A protein surface that mixes hydrophobic patches, charged side chains and exposed backbone sets a binder a double task: it must cover the greasy parts, and it must compensate the polar groups it strips of water. Our example is ribosomal RNA small subunit methyltransferase F from Lachnospiraceae, possibly a single domain of it, paired with a 63-residue minibinder.

Target: MPSVDGSVRKLYQEFEKEALRCELPGILVLFGEQLYLLPEAFSLKGLKVLRPGLHLGTIKKNRFEPAHALALALMPHEAVRCCSLDVQEAGDYLKGAVFERKGEKGWQLMLADGYSIGWGKLAGGMVKNHYPKGLRKSI

Starting binder: RELTPEELAEEMAESFAELAEEYGVEVEVRLRRIAGFDLYQLVAYVRVDGKEQRFAVLEFRRR

A model of the two together, with the target as the first chain:
């Protein structure tokens, strides 16, 4: 298994401590700049995993950016900060809209119909849209 | 013809069946639809010793 060095692990763990209400079990695996979480059971057989597991995010030089896949995999209670969207707001979010919101600064798990649909980042009273550009379309 | 979301979920589950058997674990795929939209999420779980761990997520919209 590719090992993840201490600086990469520290960046992810800082995000986990600050943005999540849980520790995600598994093995961290880095492919290029992309960090994945591999279920521990898959590593027990000594076989290479055909799929990289859960995409956690991207390692930047001095920060970790959470991936869309992580947002979709989280339950609402597993995020420190959630932003609930009504139907119209959720539609706007899927198109890339930015929202005015009061609340604690940082990563927000965006919720629609009780399910996570992606990330937003609150700063300066605005929630920046982190819905992947390749997935956006008009409703 | 294009696959329905349910058929796609079945194919995803089948693609993991060989992996599940090889590793001796249970794998489940759950399909969910976001109400008010044609937005679907497939979430794959592995179950070990009664605990679930999410390990793959696919999101798509119907054409």
């Amino acid at each position: 298994m590719p090992s993840v060095d201490g600086s990469v692990r520290k960046l992810y763990q800082e995000f986990e401590k600050e943005a999540l209400r849980c520790e995600l079990p598994g093995i961290l695996v880095l492919f290029g700049e992309q960090l994945y979480l591999l279920p521990e059971a898959f590593s027990l057989k000594g076989l290479k995993v055909l799929r990289p597991g859960l995409h956690l995010g991207t390692i930047k030089k001095n920060r970790f950016e959470p991936a869309h896949a992580l947002a979709l995999a989280l339950m609402p209670h597993e995020a420190v900060r959630c932003c609930s969207l009504d139907v119209q707001e959720a539609g706007d979010y899927l198109k890339g809209a930015v929202f005015e919101r009061k609340g604690e600064k940082g990563w927000q798990l965006m919720l629609a119909d009780g399910y996570s649909i992606g990330w937003g980042k609150l700063a300066g009273g605005m929630v920046k849209n982190h819905y992947p550009k390749g997935l956006r379309k008009s409703i | 013809r294009e696959l329905t979301p349910e058929e796609l979920a079945e194919e995803m589950a089948e693609s993991f069946a060989e992996l599940a058997e090889e590793y001796g674990v249970e794998v489940e795929v759950r399909l969910r639809r976001i109400a008010g939209f044609d937005l679907y999420q497939l979430v794959a779980y592995v179950r070990v010793d009664g605990k679930e761990q999410r390990f793959a997520v696919l999101e798509f919209r119907r054409r």

All structures and binding changes here come from a computer model's assessment of each variant, not from measurement. Each step alters the working design, meaning the best so far. Substituted residues are the binder's, and their contact partners are the target's.

## Step 1: I34N

I34 sits in strand 1 of a binder that the model cannot place reliably on the target. Given I34N, the variant is expected to fall short of the starting design in binding. Its placement is also uncertain, so contacts offer no explanation. I34 stays.

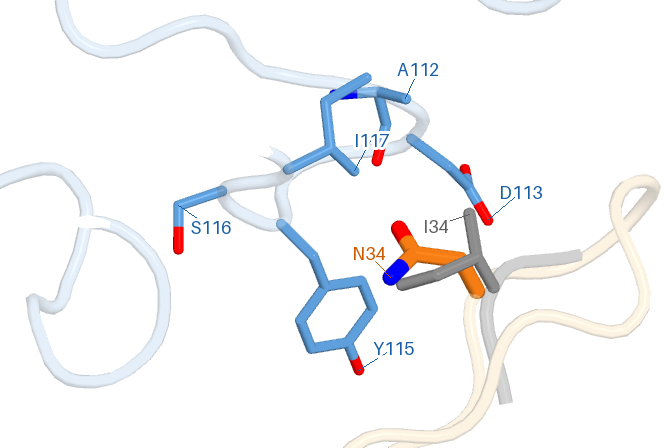
I34N near target A112, D113 and Y115, with the old side chain gray, the new one orange and target residues blue. These views use one predicted model apiece and draw its polar contacts as dashes; the text follows the consensus of the predictions, so the two can differ.

## Step 2: Q53W+V57A+E59Q

Here three substitutions are examined in strand 3, which has no dependable contacts so far. Predicted binding is enhanced, and all three are kept.

A definite pose appears. W53 lies against target P25, P39 and E40, and A57 against L72 and A73. Q59 touches L72 and I117 and hydrogen-bonds to the I117 backbone. An indole suits proline rings, and alanine may allow a close approach to the target helix, but their contributions cannot be separated.

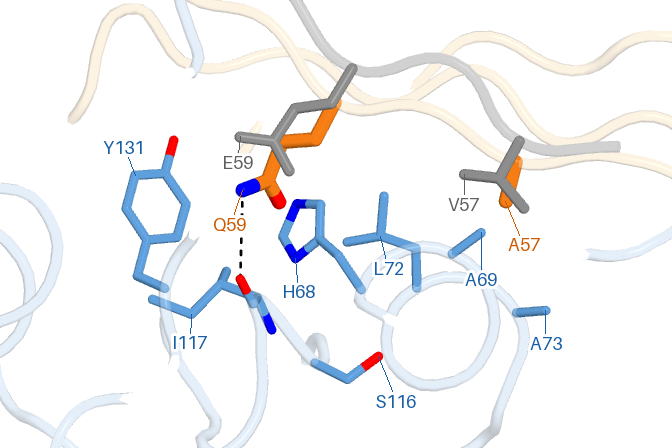
E59Q and V57A with target H68, A69, L72, A73 and I117.

## Step 3: R33P

R33, in strand 1, only grazes target D113. In the calculations, R33P is predicted to strengthen binding, and it is carried forward.

P33 merely brushes D113 and Y115. Elsewhere, binder F37 reaches target L94, Q41 reaches L72 and A57 reaches A69, while Q59 loses its packing against I117. Proline may act indirectly, by restricting the backbone in this particular design.

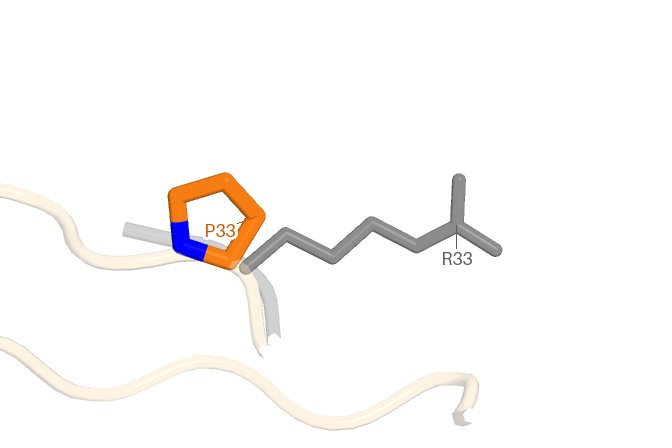
R33P, with no target residue near enough to draw.

## Step 4: Q41N+F55V

Consider Q41N+F55V. Q41, in strand 2, touches target L72 and hydrogen-bonds to the S116 backbone. F55, in strand 3, contacts P39, F42, R51 and G53 and shares a backbone hydrogen bond with L54. Modelled affinity is raised relative to the working design, so both are kept.

N41 preserves the glutamine's contacts, while V55 retains only P39 and L54. Binder R32 gains hydrogen bonds to the backbone of target A73 and L74, and I34 meets I117, although Q59 loses H68, I117 and Y131. Shorter side chains may let the sheet settle differently.

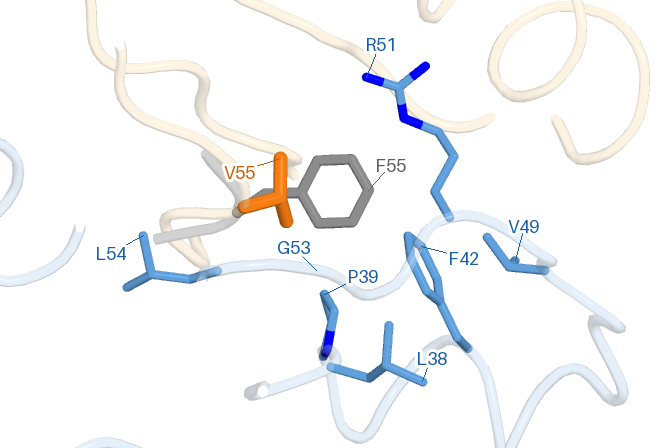
F55V with target P39, F42, R51, G53 and L54.

## Step 5: P5A

P5, in helix 1, has no lasting contact with the target. For P5A, the predicted change in binding is essentially none. Alanine finds no partner either, as expected away from the interface, and P5 stays.

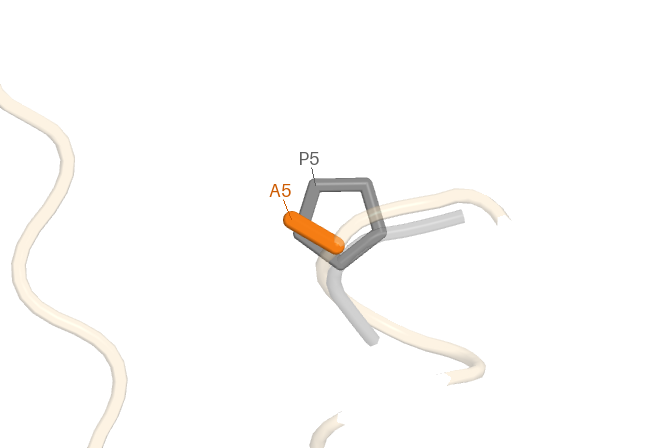
P5A, with no target residue within drawing range.

## Step 6: Y40T

Y40, in strand 2, also lacks a steady partner. Computationally, the binder carrying Y40T binds favorably compared with the working design, and replaces it.

T40 stays out of contact, but binder W53 gains packing and a hydrogen bond with target E40, while I34 leaves I117. The effect is presumably indirect, perhaps reflecting threonine's preference for strands.

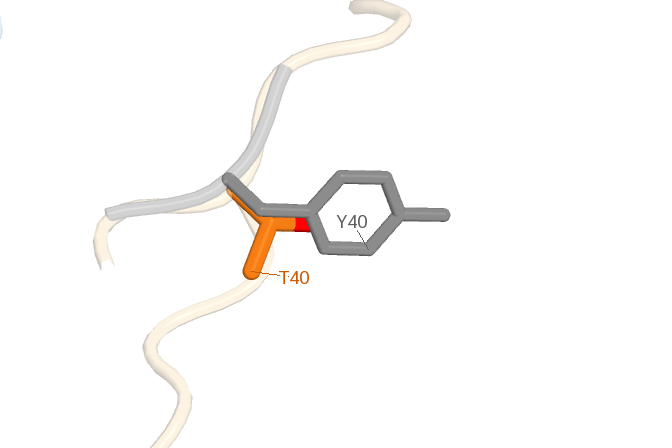
Y40T, with no target residue close enough to show.

## Step 7: A35N+A57L+R61V

Loop residue A35 touches target D113 and hydrogen-bonds to it through its backbone. A57 sits against A69, L72 and A73, and R61, in strand 3, against L94. Given these three substitutions, the variant is expected to fall far short of the working design in binding.

The binder no longer has a reliable placement, and the set is dropped. Leucine may crowd the target helix, but any of the three could be responsible.

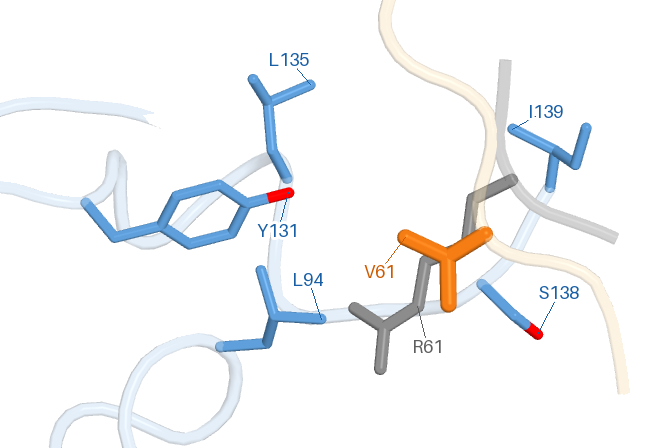
R61V with target L94, Y131 and L135.

## Step 8: F37R+V55F

Here F37R+V55F is examined. Loop residue F37 covers target V87 and A90, while V55 touches P39 and pairs with the L54 backbone. Predicted binding is diminished, and neither is kept.

R37 holds only A90, and F55 has the same partners as valine. Binder Y23 gains target F42 and V46 gains P39, but W53 loses its hydrogen bond to E40. Placing a charge on a hydrophobic patch is one plausible cost, and extra bulk at 55 is another.

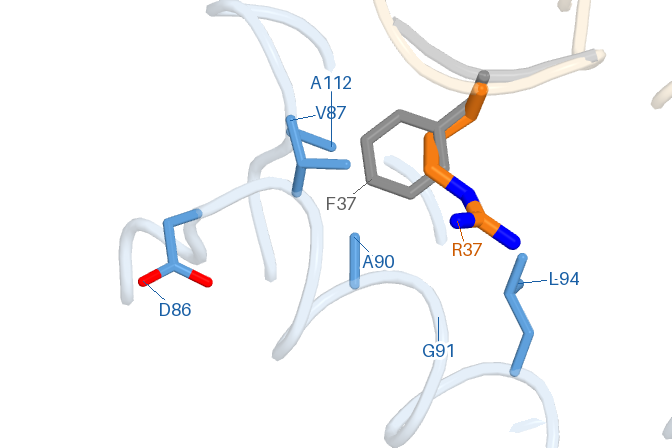
F37R with target V87, A90, L94 and A112.

## Step 9: L39I

L39, in strand 2, rests on target L94. L39I is predicted to leave binding about unchanged. Isoleucine reaches the same residue, suggesting that this hydrophobic contact tolerates either branching pattern. L39 stays.

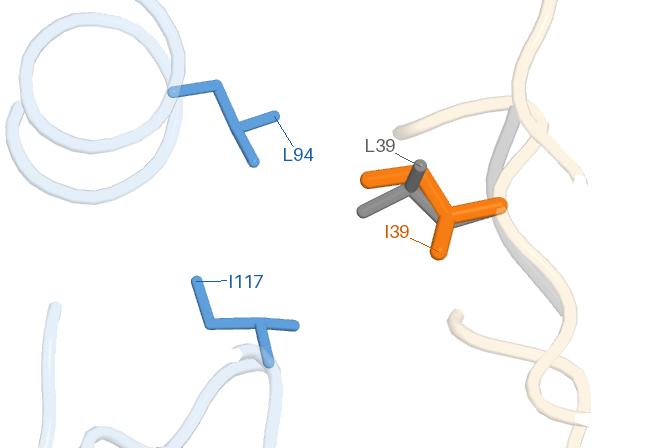
L39I with target L94 and I117.

## Step 10: N41Q

Consider N41Q, which reverses part of step 4. N41 touches target L72 and hydrogen-bonds to the S116 backbone. Relative to the working design, computed affinity is sharply lowered, so N41 stays.

Q41 makes both contacts too, yet binder W53 loses target A41. These contacts hardly explain so large a drop. Possibly the extra methylene displaces the sheet in order to preserve the hydrogen bond.

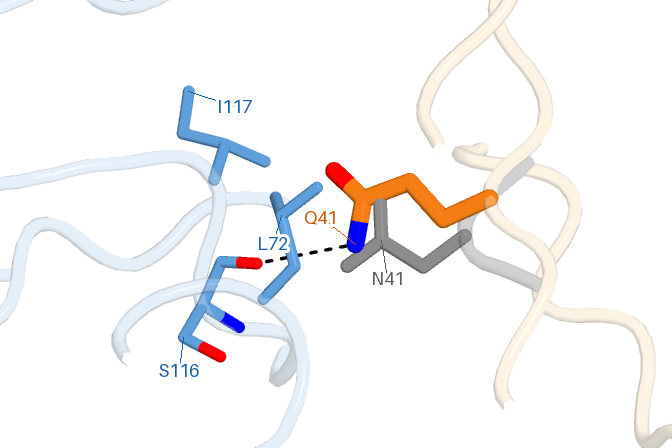
N41Q with target L72, S116 and I117.

## Step 11: V25A+G36K+L58I

V25, in strand 1, skims target F42 and L47. Loop residue G36 has no regular partner, and L58, in strand 3, just reaches L72. With all three substituted, predicted binding moves upward, giving a new working design.

K36 now lies against D113, A25 has no steady contact, and I58 remains marginal. Binder Y23 trades target L47 for F42, and R32 gains M75. Lysine beside aspartate is chemically reasonable, but no salt bridge is modelled and its contribution is not isolated.

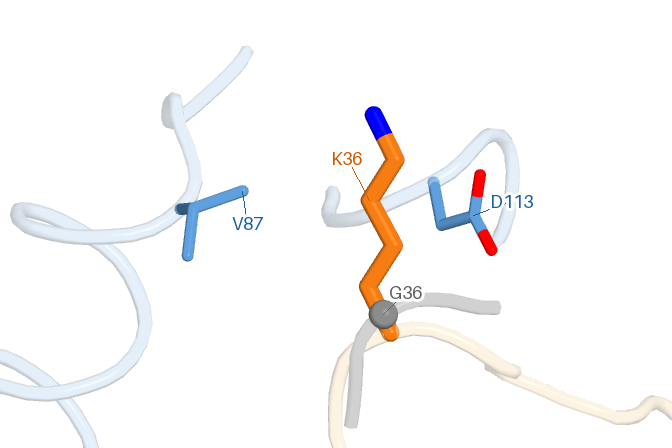
G36K with target V87 and D113.

## Step 12: P33R

P33 makes only glancing contact with target Y115. Computationally, the binder carrying P33R binds comparably to the working design, which keeps proline.

R33 is equally peripheral. Binder Y23 gains a hydrogen bond to the target F42 backbone, and R61 loses its packing on K137. Proline's advantage in step 3 apparently depends on the surrounding sequence.

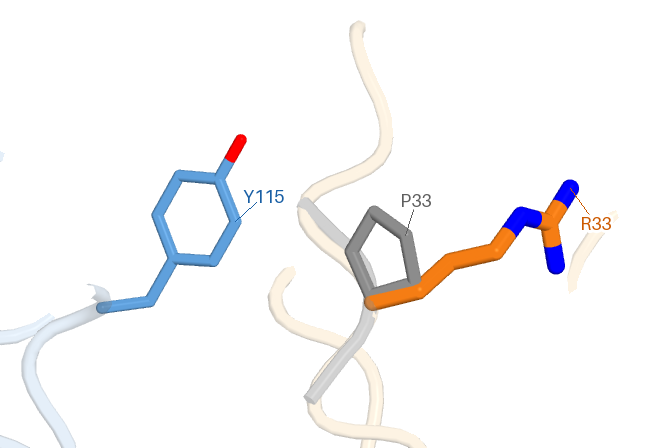
P33R beside target Y115.

## Step 13: P33I+R61D

P33 grazes target Y115. R61 lies against L94 and the like-charged K137, and hydrogen-bonds to Y131 and the L135 backbone. Given P33I+R61D, the variant is expected to bind far more weakly than the working design, and is discarded.

Neither new residue holds a contact, and the pose shifts. Binder L8 and E11 meet target V49 and S15 meets L47, while R32 loses L74 and Y115 and I34 loses A112. Aspartate has neither arginine's reach nor its hydrogen-bond donors, a likely cost, though P33I may contribute.

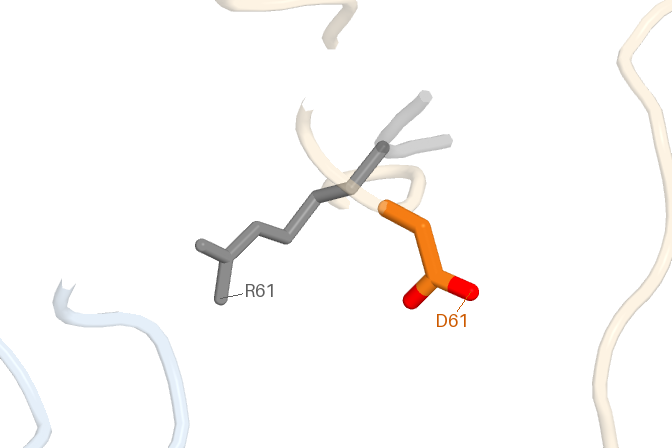
R61D, with the old binder laid onto the new pose and no target residue near enough to draw.

## Step 14: W53K

Here W53K is examined. W53 spreads over target P25, P39, E40 and A41 and hydrogen-bonds to E40. Modelled binding is diminished, so tryptophan stays.

K53 still touches both prolines and forms a salt bridge with E40, but no longer covers A41. An exposed ion pair probably cannot repay the loss of a broad aromatic face.

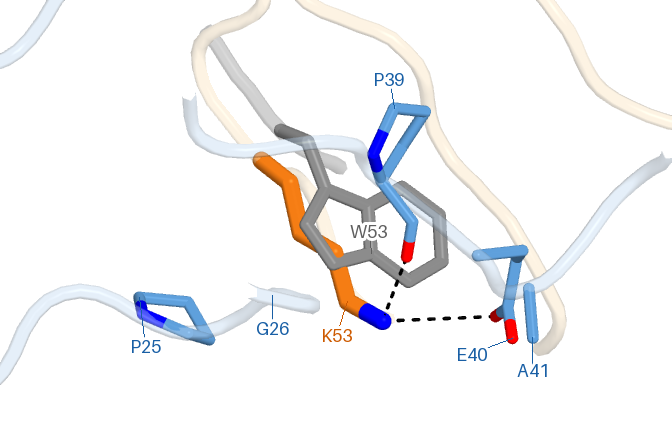
W53K with target P25, P39, E40 and A41.

## Step 15: L3P+V46A+R61I

L3 lies in a loop with no steady partner, V46 in strand 2 touches target F42, and R61 engages L94, Y131, L135 and K137. Together, these substitutions are predicted to leave binding much the same, and are not adopted.

P3 remains out of contact, A46 only brushes F42, and I61 skims Y131 and L135. Binder R32 loses target M75. Unless the other changes compensate, R61's hydrogen bonds matter less than their appearance suggests.

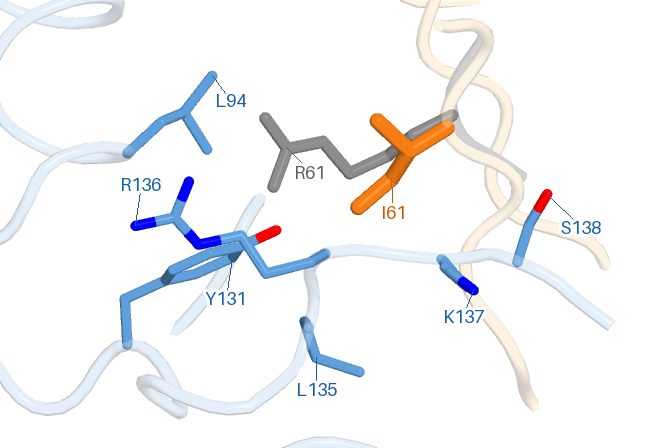
R61I with target L94, Y131, L135 and K137.

## Step 16: K36N+A57L+R61L

Consider K36N+A57L+R61L. K36 touches target D113, A57 fits against A69, L72 and A73, and R61 has the partners just described. Predicted affinity is greatly lowered, and the working design stands.

N36 hydrogen-bonds to D113, L57 keeps alanine's partners, and L61 loses steady contact. Binder R32, N41 and V43 lose their packing on target M75, L72 and A73, respectively. Since step 15 tolerates losing R61, suspicion falls on L57 propping the sheet away, though it is not tested alone.

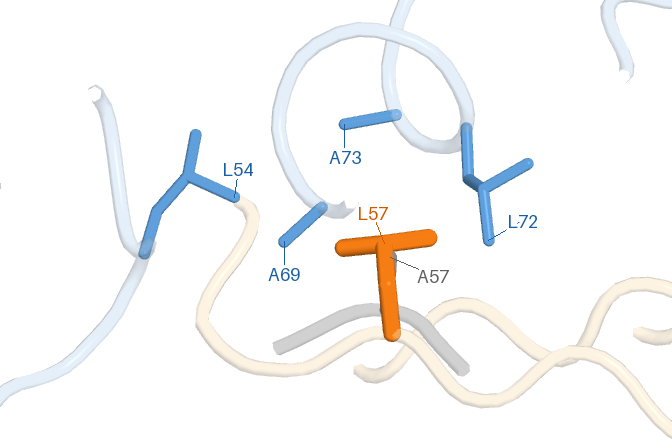
A57L with target L54, A69, L72 and A73.

## Step 17: L19I

L19, in helix 1, leans on target F42. With L19I, predicted binding moves in neither direction, and leucine stays. I19 keeps F42, while binder R61 loses its packing on target K137. Either aliphatic shape seems to suit the ring.

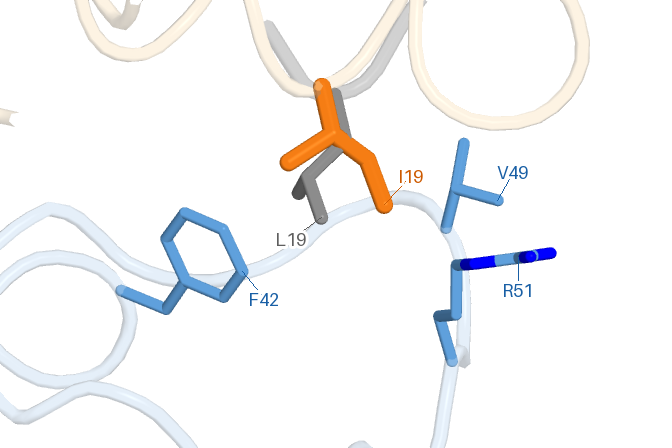
L19I with target F42, V49 and R51.

## Step 18: F16Q+N41Q+K51N

F16, in helix 1, lies against target R51. N41 engages L72 and S116, and K51, in strand 3, forms a salt bridge with E40. Computationally, the triple variant binds very unfavorably compared with the working design, and is dropped.

No trustworthy pose remains. N41Q is costly alone in step 10, so this result cannot establish the worth of binder F16 or K51.

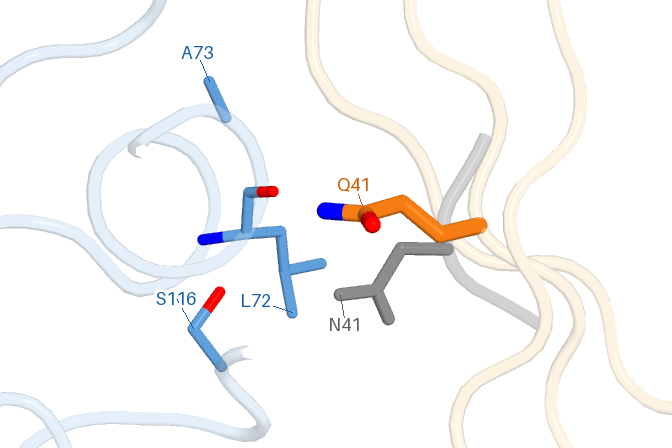
N41Q, with the variant laid onto the earlier design's pose near target L72, A73 and S116.

## Step 19: F37L

F37 covers target V87, A90 and A112. Given F37L, the variant is expected to roughly equal the working design in binding, so F37 stays.

L37 touches only A90, and binder K36 and R61 lose their packing on target D113 and K137. A smaller hydrophobic side chain appears sufficient here.

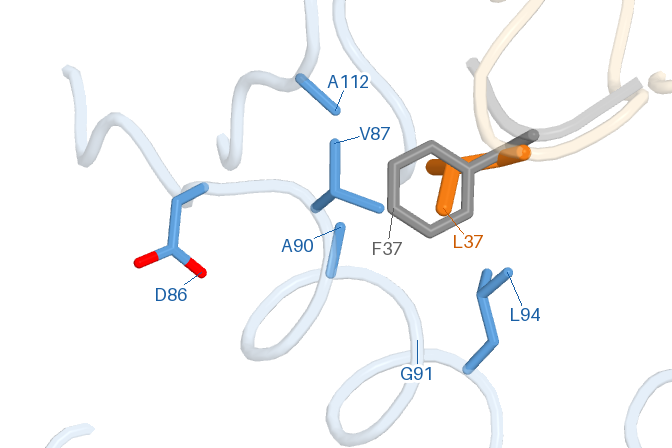
F37L with target V87, A90 and A112.

## What the target wants

The best design is the one from step 11, carrying V25A+R33P+G36K+Y40T+Q41N+Q53W+F55V+V57A+L58I+E59Q. It has a confidently modelled interface and is predicted to bind far better than the start.

Final binder: RELTPEELAEEMAESFAELAEEYGAEVEVRLRPIAKFDLTNLVAYVRVDGKEWRVAAIQFRRR

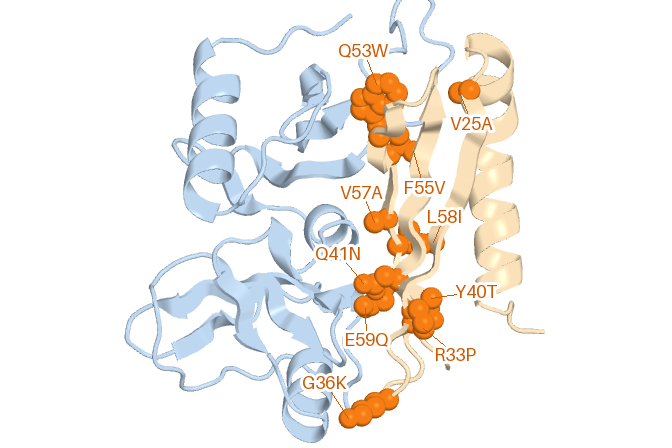
The final complex, with the target pale blue, the binder pale orange and side chains that differ from the start as orange spheres.

The predictions favor a sheet that lies close to target A69, L72 and A73 and satisfies exposed backbone. Binder R32 hydrogen-bonds to the target backbone from L72 to L74, N41 to that of S116, and V55 to that of L54. Single substitutions give the firmest preferences: asparagine over glutamine at binder position 41, tryptophan over lysine at 53, and threonine over tyrosine at 40, which makes no steady contact.

Hydrophobic contacts look more forgiving. Leucine or isoleucine serves at binder position 19 against target F42 and at 39 against L94, and phenylalanine or leucine serves at 37 against A90.

More tentatively, because the evidence comes from combined substitutions, the predictions favor valine at binder position 55, alanine at 57, and arginine or isoleucine at 61. They argue against added bulk at 55 or 57, arginine at 37 and aspartate at 61.